# Antibody substitutions at a helical site on kynurenine formamidase

An aspartate on a helix of Methanoplanus kynurenine formamidase meets both chains of the starting antibody Fv, which reaches it with two arginines and two leucines. All structures and binding outcomes described here are computed, not measured.

Target sequence: MAVYDVTRKVCDRLMAYPGDPAAEIYSQTTDHCMVSEISMCSHSGTHIDAPRHYLPKGCSVDMIDPFRLIGPVVVVDSGVKCGEIAAECFLSELRNENCKRLLIKTGFSYEDKFREDYPYLSEGAARMIADAGLLSFGIDTPSVDPYGGSGENHRIILSENIPIIELLNLSDVKSGSYFMYALPLRLNGLDGSPARVILTDPEDELL

Starting design: VH: DVQLQESGPGLVKPSQSLSLTCTVTGYSITSGYRSNWIRQFPGNKLEWMGYINSDGVINYNPSLKSRISITRDTSKNQFFLQLNSVTTEDTATYYCAILIKLYPYWGQGTLVTVSA VL: DIVLTQSPTIMSVSPGEKVTLTCSASSSVDSSILYWYQQKPGSSPKVWIYSGSKRESGVPARFSGSGSGTSYSLTISSMEAEDAASYFCLQSFTYPRTFGGGTKLELK

Backbone model:
Amino acid sequence: MAVYDVTRKVCDRLMAYPGDPAAEIYSQTTDHCMVSEISMCSHSGTHIDAPRHYLPKGCSVDMIDPFRLIGPVVVVDSGVKCGEIAAECFLSELRNENCKRLLIKTGFSYEDKFREDYPYLSEGAARMIADAGLLSFGIDTPSVDPYGGSGENHRIILSENIPIIELLNLSDVKSGSYFMYALPLRLNGLDGSPARVILTDPEDELL
Amino acid sequence: DVQLQESGPGLVKPSQSLSLTCTVTGYSITSGYRSNWIRQFPGNKLEWMGYINSDGVINYNPSLKSRISITRDTSKNQFFLQLNSVTTEDTATYYCAILIKLYPYWGQGTLVTVSA
Amino acid sequence: DIVLTQSPTIMSVSPGEKVTLTCSASSSVDSSILYWYQQKPGSSPKVWIYSGSKRESGVPARFSGSGSGTSYSLTISSMEAEDAASYFCLQSFTYPRTFGGGTKLELK
Repeated sequence: MAVYDVTRKVCDRLMAYPGDPAAEIYSQTTDHCMVSEISMCSHSGTHIDAPRHYLPKGCSVDMIDPFRLIGPVVVVDSGVKCGEIAAECFLSELRNENCKRLLIKTGFSYEDKFREDYPYLSEGAARMIADAGLLSFGIDTPSVDPYGGSGENHRIILSENIPIIELLNLSDVKSGSYFMYALPLRLNGLDGSPARVILTDPEDELL
Repeated sequence: DVQLQESGPGLVKPSQSLSLTCTVTGYSITSGYRSNWIRQFPGNKLEWMGYINSDGVINYNPSLKSRISITRDTSKNQFFLQLNSVTTEDTATYYCAILIKLYPYWGQGTLVTVSA
Repeated sequence: DIVLTQSPTIMSVSPGEKVTLTCSASSSVDSSILYWYQQKPGSSPKVWIYSGSKRESGVPARFSGSGSGTSYSLTISSMEAEDAASYFCLQSFTYPRTFGGGTKLELK
């Protein structure tokens, strides 16, 4: 039984998308306990984008059906280290009725600093994800869109009520089938949430 | 085995509304796919009209957006086309189609003639 | 809207001849979302080629698709009687999804 924690650590060195608030943690020790104040962007570290992120009337993160975020998942290692990820990388998975949730691994899983040339989806790939009607989609990069882009890949996917998981750490995960738990905070009315994401073996015997 | 069947009136008068039903068997229309309407004019040209997805999200062809409505009844596993203010130029064979994992399943089509 | 122009509009071909049908897009499309449909009289269209070049299940090996950007082709290496049909290209790169005007392929 293998358990993979595919979540990036939240700390003061956590990479931030340019222009987003950095994570800040302030800890205090009192007479008998420690308490910390945490300030972070709703899209910091490993996180879930709700439709509201790009769609003003879209579903908020607290209203995402948990069935979209918990269940069988397929991981595909694209092998892409920078630039565009083409739909051909995972076309067979999108045509497979047993693939309802999909995570894409890139070379970015091995990196802990933001870079502008991170791998991102081609617009055709985003269109095919939306057309396949996935329950959820995830990637290990800061965004499904290219740096400096207009956000079109987000709009394509989120407009179909498909939540997006970003900044996964899949460095220890090989292509294959798993069972996923992707758990956002229940942030009332918000556009996204940091999340803890765990993969287990496909016939999940722990539960 | 997925099967789709279009039904509705074959003759509609100009300025009235065209209403069609697509009845789906072999799959639930709530199971993560898109329900489309496509029409084929005399002369064989095809036009995508729009879809409703499993969550009720709508996307219409802009050329039709003021006249078209696509709805569904999940309890009957049906989806519907309404096209308002029709003219003789709306005479066509109307198809429903469901996209499942990137594969489209089409109905057999129903001819709708718009004439006085 | 992306306009797809197909040529020729009608083609009569003898058995065994090579057939090339073209589809020209008004702006570049991603080949992964370019499709070809076959339609026989009295029947609904059937997807024949997906992702620009991949044959759907049951499609004979004599059919092939190619192209990128604004220019796509459907080729039949050796015409057979059962190949007589209308062929349409479709893009779903942008909305609205648009079809080409079709090519009617006839057996001579």

That aspartate is target Asp131. Nearby, the target presents hydrophobic Leu91, Leu94 and Met128 among charged residues such as Arg95, Arg127 and Glu160. Numbering is sequential along each chain, and residues without a heavy-chain or light-chain label belong to the target. Each variant is compared with the working design, the best so far.

## Heavy-chain Leu102 to Val and light-chain Ile33 to Met

This pair underperforms the starting design in silico. The shorter valine in CDR-H3 no longer reaches Leu94, and heavy-chain Lys101 loses its hydrogen bond to that residue's backbone. The methionine adds contact with Arg127, apparently without compensating.

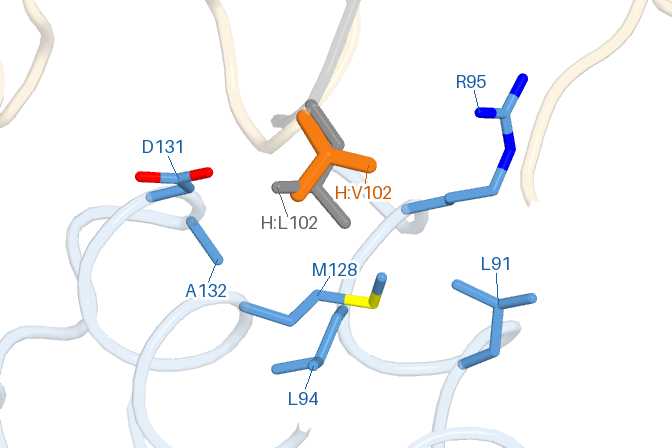
Heavy-chain Leu102 to Val near Leu94, Arg95 and Asp131, with the old side chain gray, the new one orange and target residues blue. Each close-up shows one of several predicted models, with close polar atoms joined by dashes; the text counts only contacts that most of the models share.

## Light-chain Ser51 to His and Arg97 to His

Together these substitutions are computed to be neutral and are not retained. Light-chain His51 lies against Ala87 and Leu91 and hydrogen-bonds to Glu88, which the serine only grazes. Light-chain His97 gives up the arginine's salt bridge with Asp131, so gain and loss may cancel.

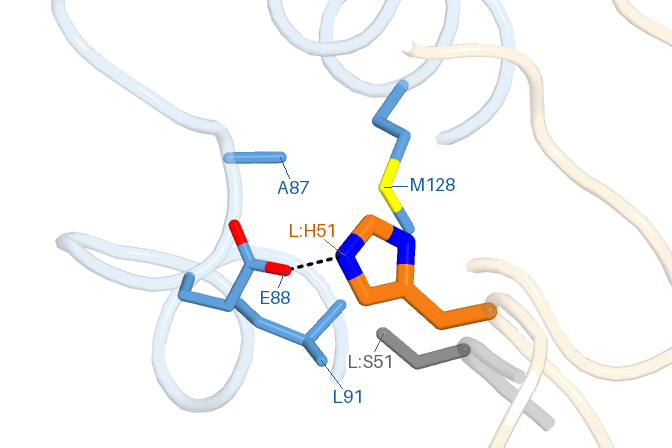
Light-chain Ser51 to His near Ala87, Glu88 and Leu91.

## Light-chain Tyr35 to His

Histidine here is computed to be strongly unfavorable. No reliable binding pose emerges, although the CDR-L1 tyrosine only brushes Met128. That contact does not explain the loss; the ring may support neighboring loops.

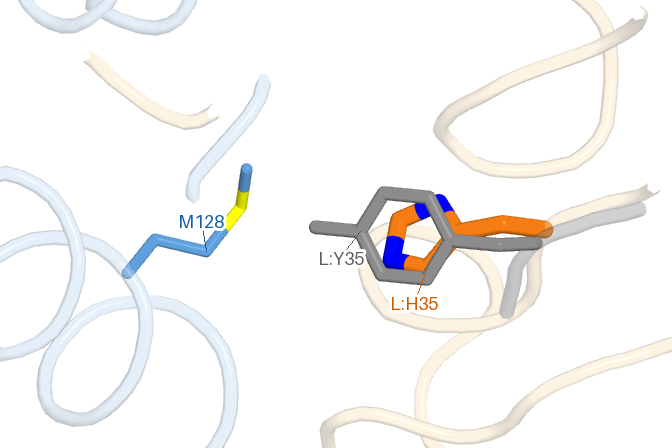
Light-chain Tyr35 to His near Met128.

## Light-chain Phe93 to Glu

The glutamate variant underperforms in silico. Its backbone still hydrogen-bonds to Arg127, but a CDR-L3 ring resting on Glu123 and Gly124 becomes a negative charge beside Glu123. Lost packing and repulsion probably both contribute.

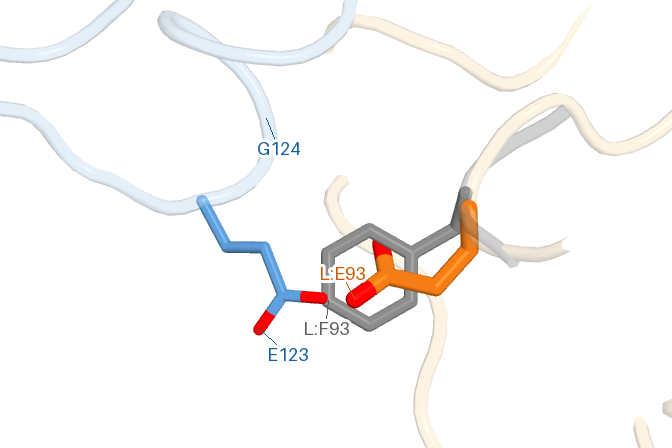
Light-chain Phe93 to Glu near Glu123 and Gly124.

## Heavy-chain Leu102 to Tyr

In silico, tyrosine underperforms by a wide margin and yields no dependable pose. The leucine nestles among Leu94, Arg95, Asp131 and Ala132, a space probably too tight for a hydroxyl-bearing ring.

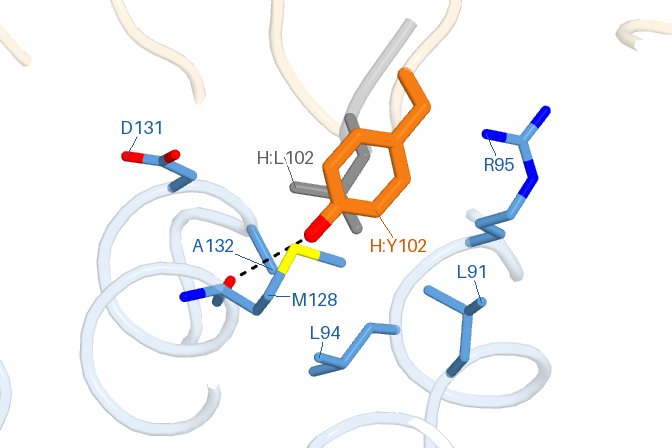
Heavy-chain Leu102 to Tyr near Leu94, Arg95, Asp131 and Ala132.

## Heavy-chain Gly32 to Ile and Val57 to Asn; light-chain Ile33 to Gly and Phe93 to Tyr

The combination is computed to be unfavorable. Neither heavy-chain replacement gains a firm contact, the new glycine abandons Met128, and the new tyrosine no longer rests on Glu123 and Gly124. Heavy-chain Tyr51 also releases Glu160. These losses appear to outweigh new contacts elsewhere.

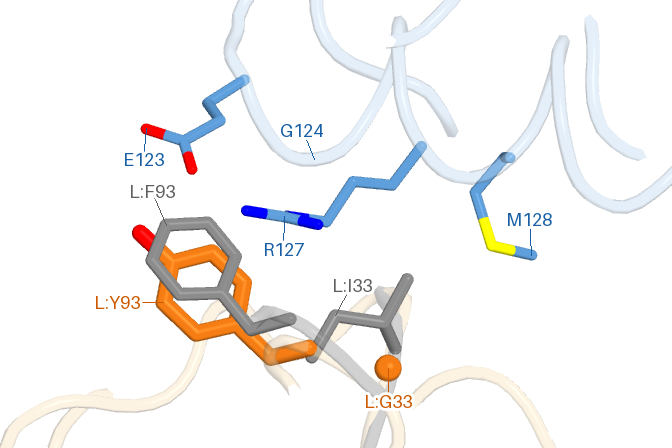
Light-chain Phe93 to Tyr and Ile33 to Gly near Glu123, Gly124, Arg127 and Met128.

## Heavy-chain Ile100 to Thr and Lys101 to Arg; light-chain Tyr50 to Glu and Tyr95 to Leu

This variant underperforms severely in silico, with no credible pose. Heavy-chain Lys101 normally hydrogen-bonds to the backbone of Leu94 and Cys99, an arrangement that arginine may not fit. Light-chain Tyr50 normally covers Leu91 and Arg95, and light-chain Tyr95 covers Arg127. No single cause can be isolated.

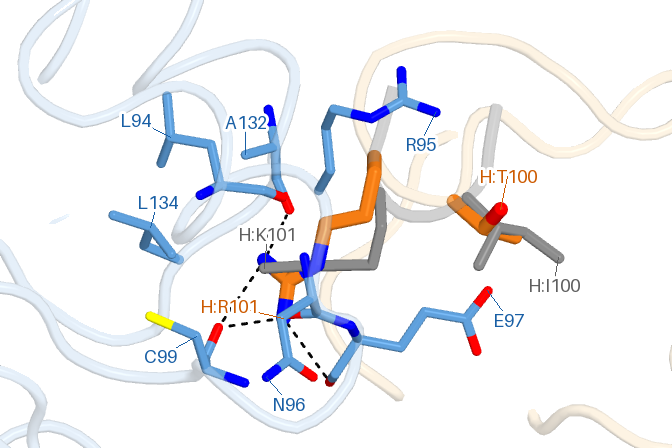
Heavy-chain Lys101 to Arg and Ile100 to Thr near Leu94, Glu97 and Cys99.

## Heavy-chain Val57 to Ile and light-chain Lys54 to His

The pair outperforms in silico and becomes the working design. Where valine only skims Ser159, the longer isoleucine in CDR-H2 settles against Glu160 and Asn161. The CDR-L2 histidine preserves contact with Leu91 and adds a hydrogen bond to Glu88. Either could account for the gain.

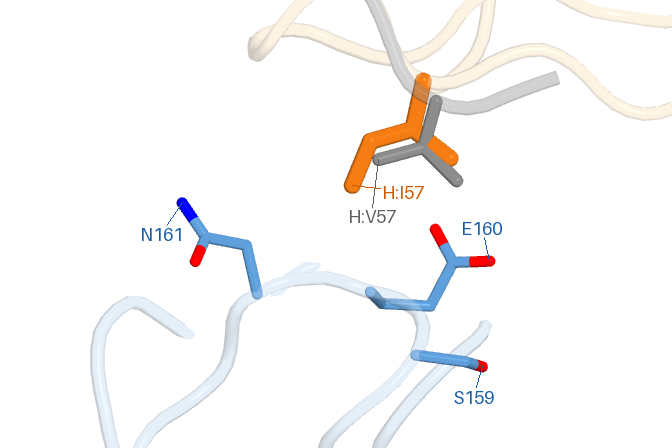
Heavy-chain Val57 to Ile near Ser159, Glu160 and Asn161.

## Heavy-chain Leu99 to Lys

Lysine is computed to be highly unfavorable, even though it turns the leucine's packing against Asp131 into a salt bridge. Asp131 already pairs with two binder arginines, so a third positive charge may cost more in repulsion and lost hydration than it returns.

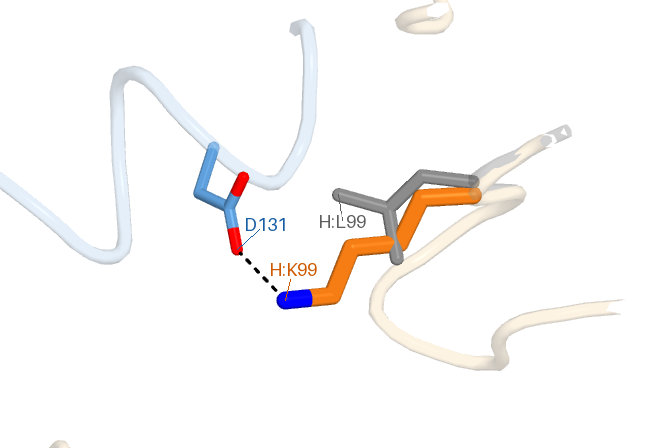
Heavy-chain Leu99 to Lys near Asp131.

## Heavy-chain Arg34 to Gln

Glutamine at this CDR-H1 position is computed to be favorable and joins the working design. One hydrogen bond to Asp131 replaces salt bridges with Asp131 and Glu160 and a hydrogen bond to the Ala130 backbone. Contacts alone would suggest a loss, but a smaller, neutral donor may relieve crowding of positive charge.

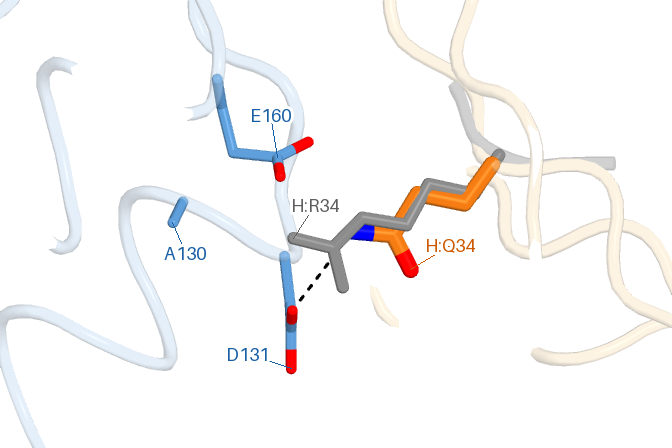
Heavy-chain Arg34 to Gln near Ala130, Asp131 and Glu160.

## Heavy-chain Gln34 to Thr and light-chain Ser32 to Thr

The two threonines underperform in silico. Heavy-chain Thr34 appears too short to reach Asp131, and light-chain Ser92 also loses its hydrogen bond there. Light-chain Thr32 gains only contact with Ala87.

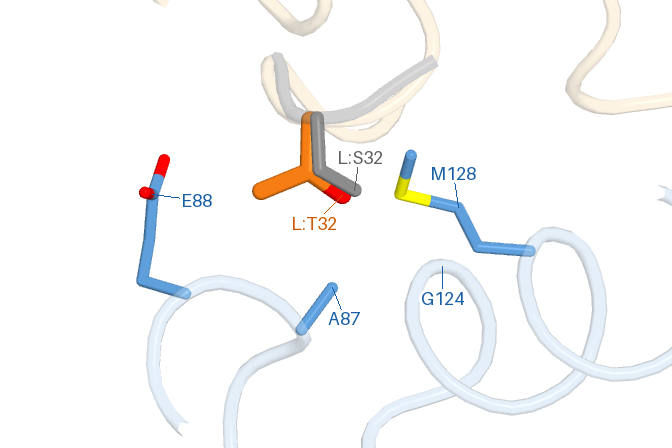
Light-chain Ser32 to Thr near Ala87, Gly124 and Met128.

## Heavy-chain Tyr103 to His; light-chain Asp30 to Glu, Ile33 to Met and Ser92 to Ala

This set outperforms in silico, and all four substitutions enter the working design. The histidine lies against Arg95 and hydrogen-bonds to it, whereas the tyrosine hardly reaches it. The longer glutamate extends the aspartate's backbone bonding from Gly124 to Glu123 and also bonds to Ser122, despite nearing the like-charged Glu84. Methionine spreads from Met128 onto Gly124 and Arg127, while alanine forfeits a hydrogen bond to Asp131. Individual contributions remain unresolved.

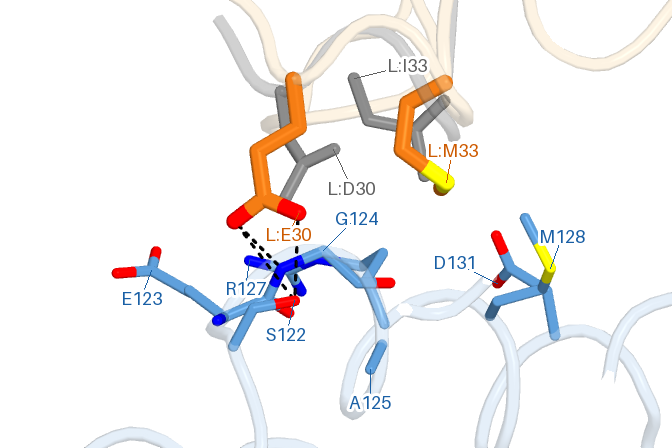
Light-chain Asp30 to Glu and Ile33 to Met near Ser122, Glu123, Gly124, Arg127 and Met128.

## Heavy-chain Tyr51 to Phe and Asp55 to Tyr; light-chain Ser51 to Glu and Tyr95 to Phe

These substitutions are computed to be very unfavorable. The phenylalanines lack the hydroxyls that bond to Glu160 and Asp131, and heavy-chain Tyr55 merely rests on Arg68 where aspartate forms a salt bridge. The new glutamate pairs with Arg95, but the pose shifts and both recently added histidines lose their hydrogen bonds.

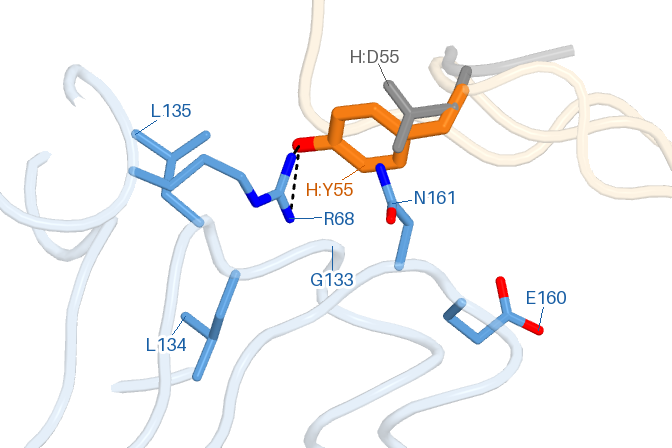
Heavy-chain Asp55 to Tyr near Arg68, Glu160 and Asn161.

## Heavy-chain Asp55 to Gln and light-chain Ser32 to Phe

In silico, this pair underperforms. Glutamine reduces the Arg68 salt bridge to a hydrogen bond and loses the bond to Asn161. The phenylalanine presses on Glu88, possibly explaining why light-chain His54 stops bonding there.

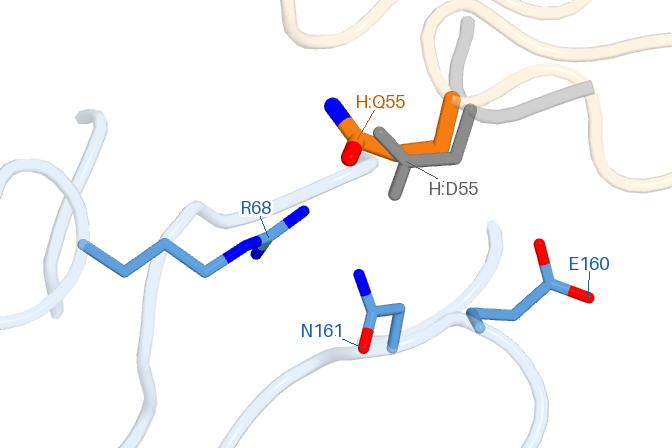
Heavy-chain Asp55 to Gln near Arg68 and Asn161.

## Light-chain Arg97 to Tyr

Tyrosine is computed to be unfavorable here. The salt bridge with Asp131 becomes a hydrogen bond, and light-chain Tyr95 loses its own bond to that residue. Since histidine is tolerated in an earlier pair, bulk may matter alongside charge.

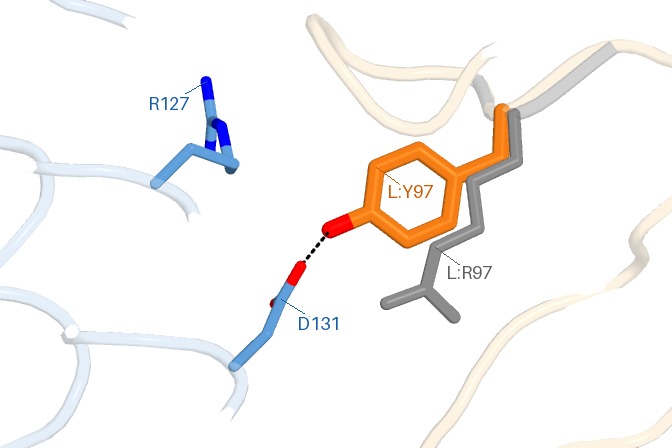
Light-chain Arg97 to Tyr near Arg127 and Asp131.

## Heavy-chain Asp55 to Tyr and Ile57 to Phe; light-chain Glu30 to Asp and Phe93 to Tyr

The variant underperforms sharply in silico. Heavy-chain Tyr55 bonds to the backbone from Ser159 to Asn161 but abandons Arg68, while the new phenylalanine loses contact with Glu160 and Asn161. Light-chain Asp30 retains only Gly124 as a partner. A hydrogen bond from light-chain Tyr93 to Glu123 apparently cannot offset these losses.

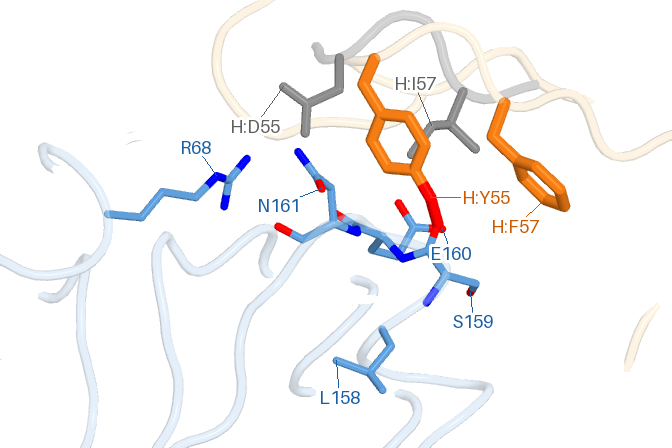
Heavy-chain Asp55 to Tyr and Ile57 to Phe near Arg68, Ser159, Glu160 and Asn161.

## Light-chain Tyr95 to Leu

Leucine is computed to make little difference and is not adopted. It gives up the hydrogen bond to Asp131 and most contact with Arg127, and light-chain Phe93 also stops bonding to Arg127. A new bond from heavy-chain Tyr51 to Arg127 may compensate.

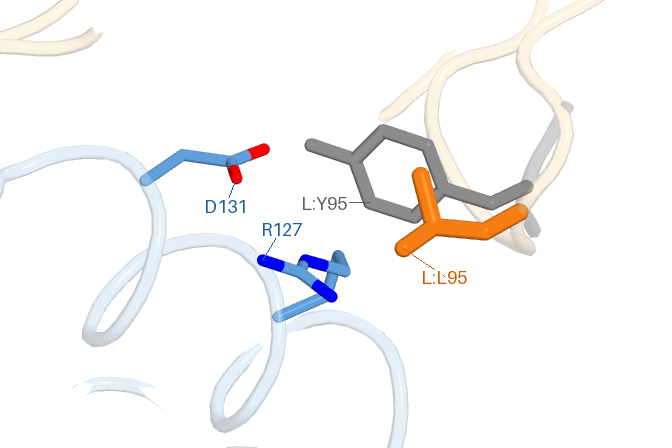
Light-chain Tyr95 to Leu near Arg127 and Asp131.

## The final design and what the target favors

The best design carries heavy-chain Gln34, Ile57 and His103 with light-chain Glu30, Met33, His54 and Ala92. It far outperforms the starting design in silico, and its interface is predicted with confidence.

Final design: VH: DVQLQESGPGLVKPSQSLSLTCTVTGYSITSGYQSNWIRQFPGNKLEWMGYINSDGIINYNPSLKSRISITRDTSKNQFFLQLNSVTTEDTATYYCAILIKLHPYWGQGTLVTVSA VL: DIVLTQSPTIMSVSPGEKVTLTCSASSSVESSMLYWYQQKPGSSPKVWIYSGSHRESGVPARFSGSGSGTSYSLTISSMEAEDAASYFCLQAFTYPRTFGGGTKLELK

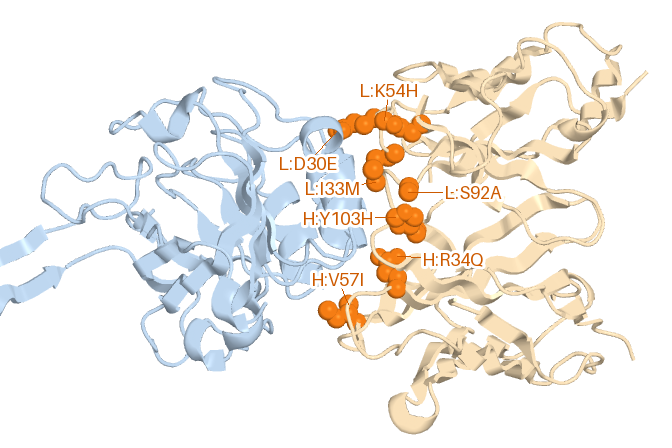
The final complex, with the target pale blue, the binder pale orange and side chains that differ from the start as orange spheres.

At Asp131, the predictions favor one positive partner, light-chain Arg97, accompanied by neutral heavy-chain Gln34 and Leu99. Around Leu94 and Arg95, they favor a medium aliphatic side chain at heavy-chain 102, with heavy-chain Lys101 bonding to the target backbone. Light-chain Phe93 supplies a nonpolar ring over Glu123 and Gly124, and light-chain Tyr35 appears necessary despite little contact.

Evidence from combined substitutions is less specific. It supports an acid at heavy-chain 55 facing Arg68, heavy-chain Tyr51 and Ile57 against Glu160, histidines beside Arg95 and Glu88, and longer side chains at light-chain 30 and 33 near Gly124.

The predictions disfavor extra positive charge at Asp131, an acid beside Glu123, and tyrosine at heavy-chain 102 or light-chain 97. At this site, an added salt bridge does not by itself predict better binding.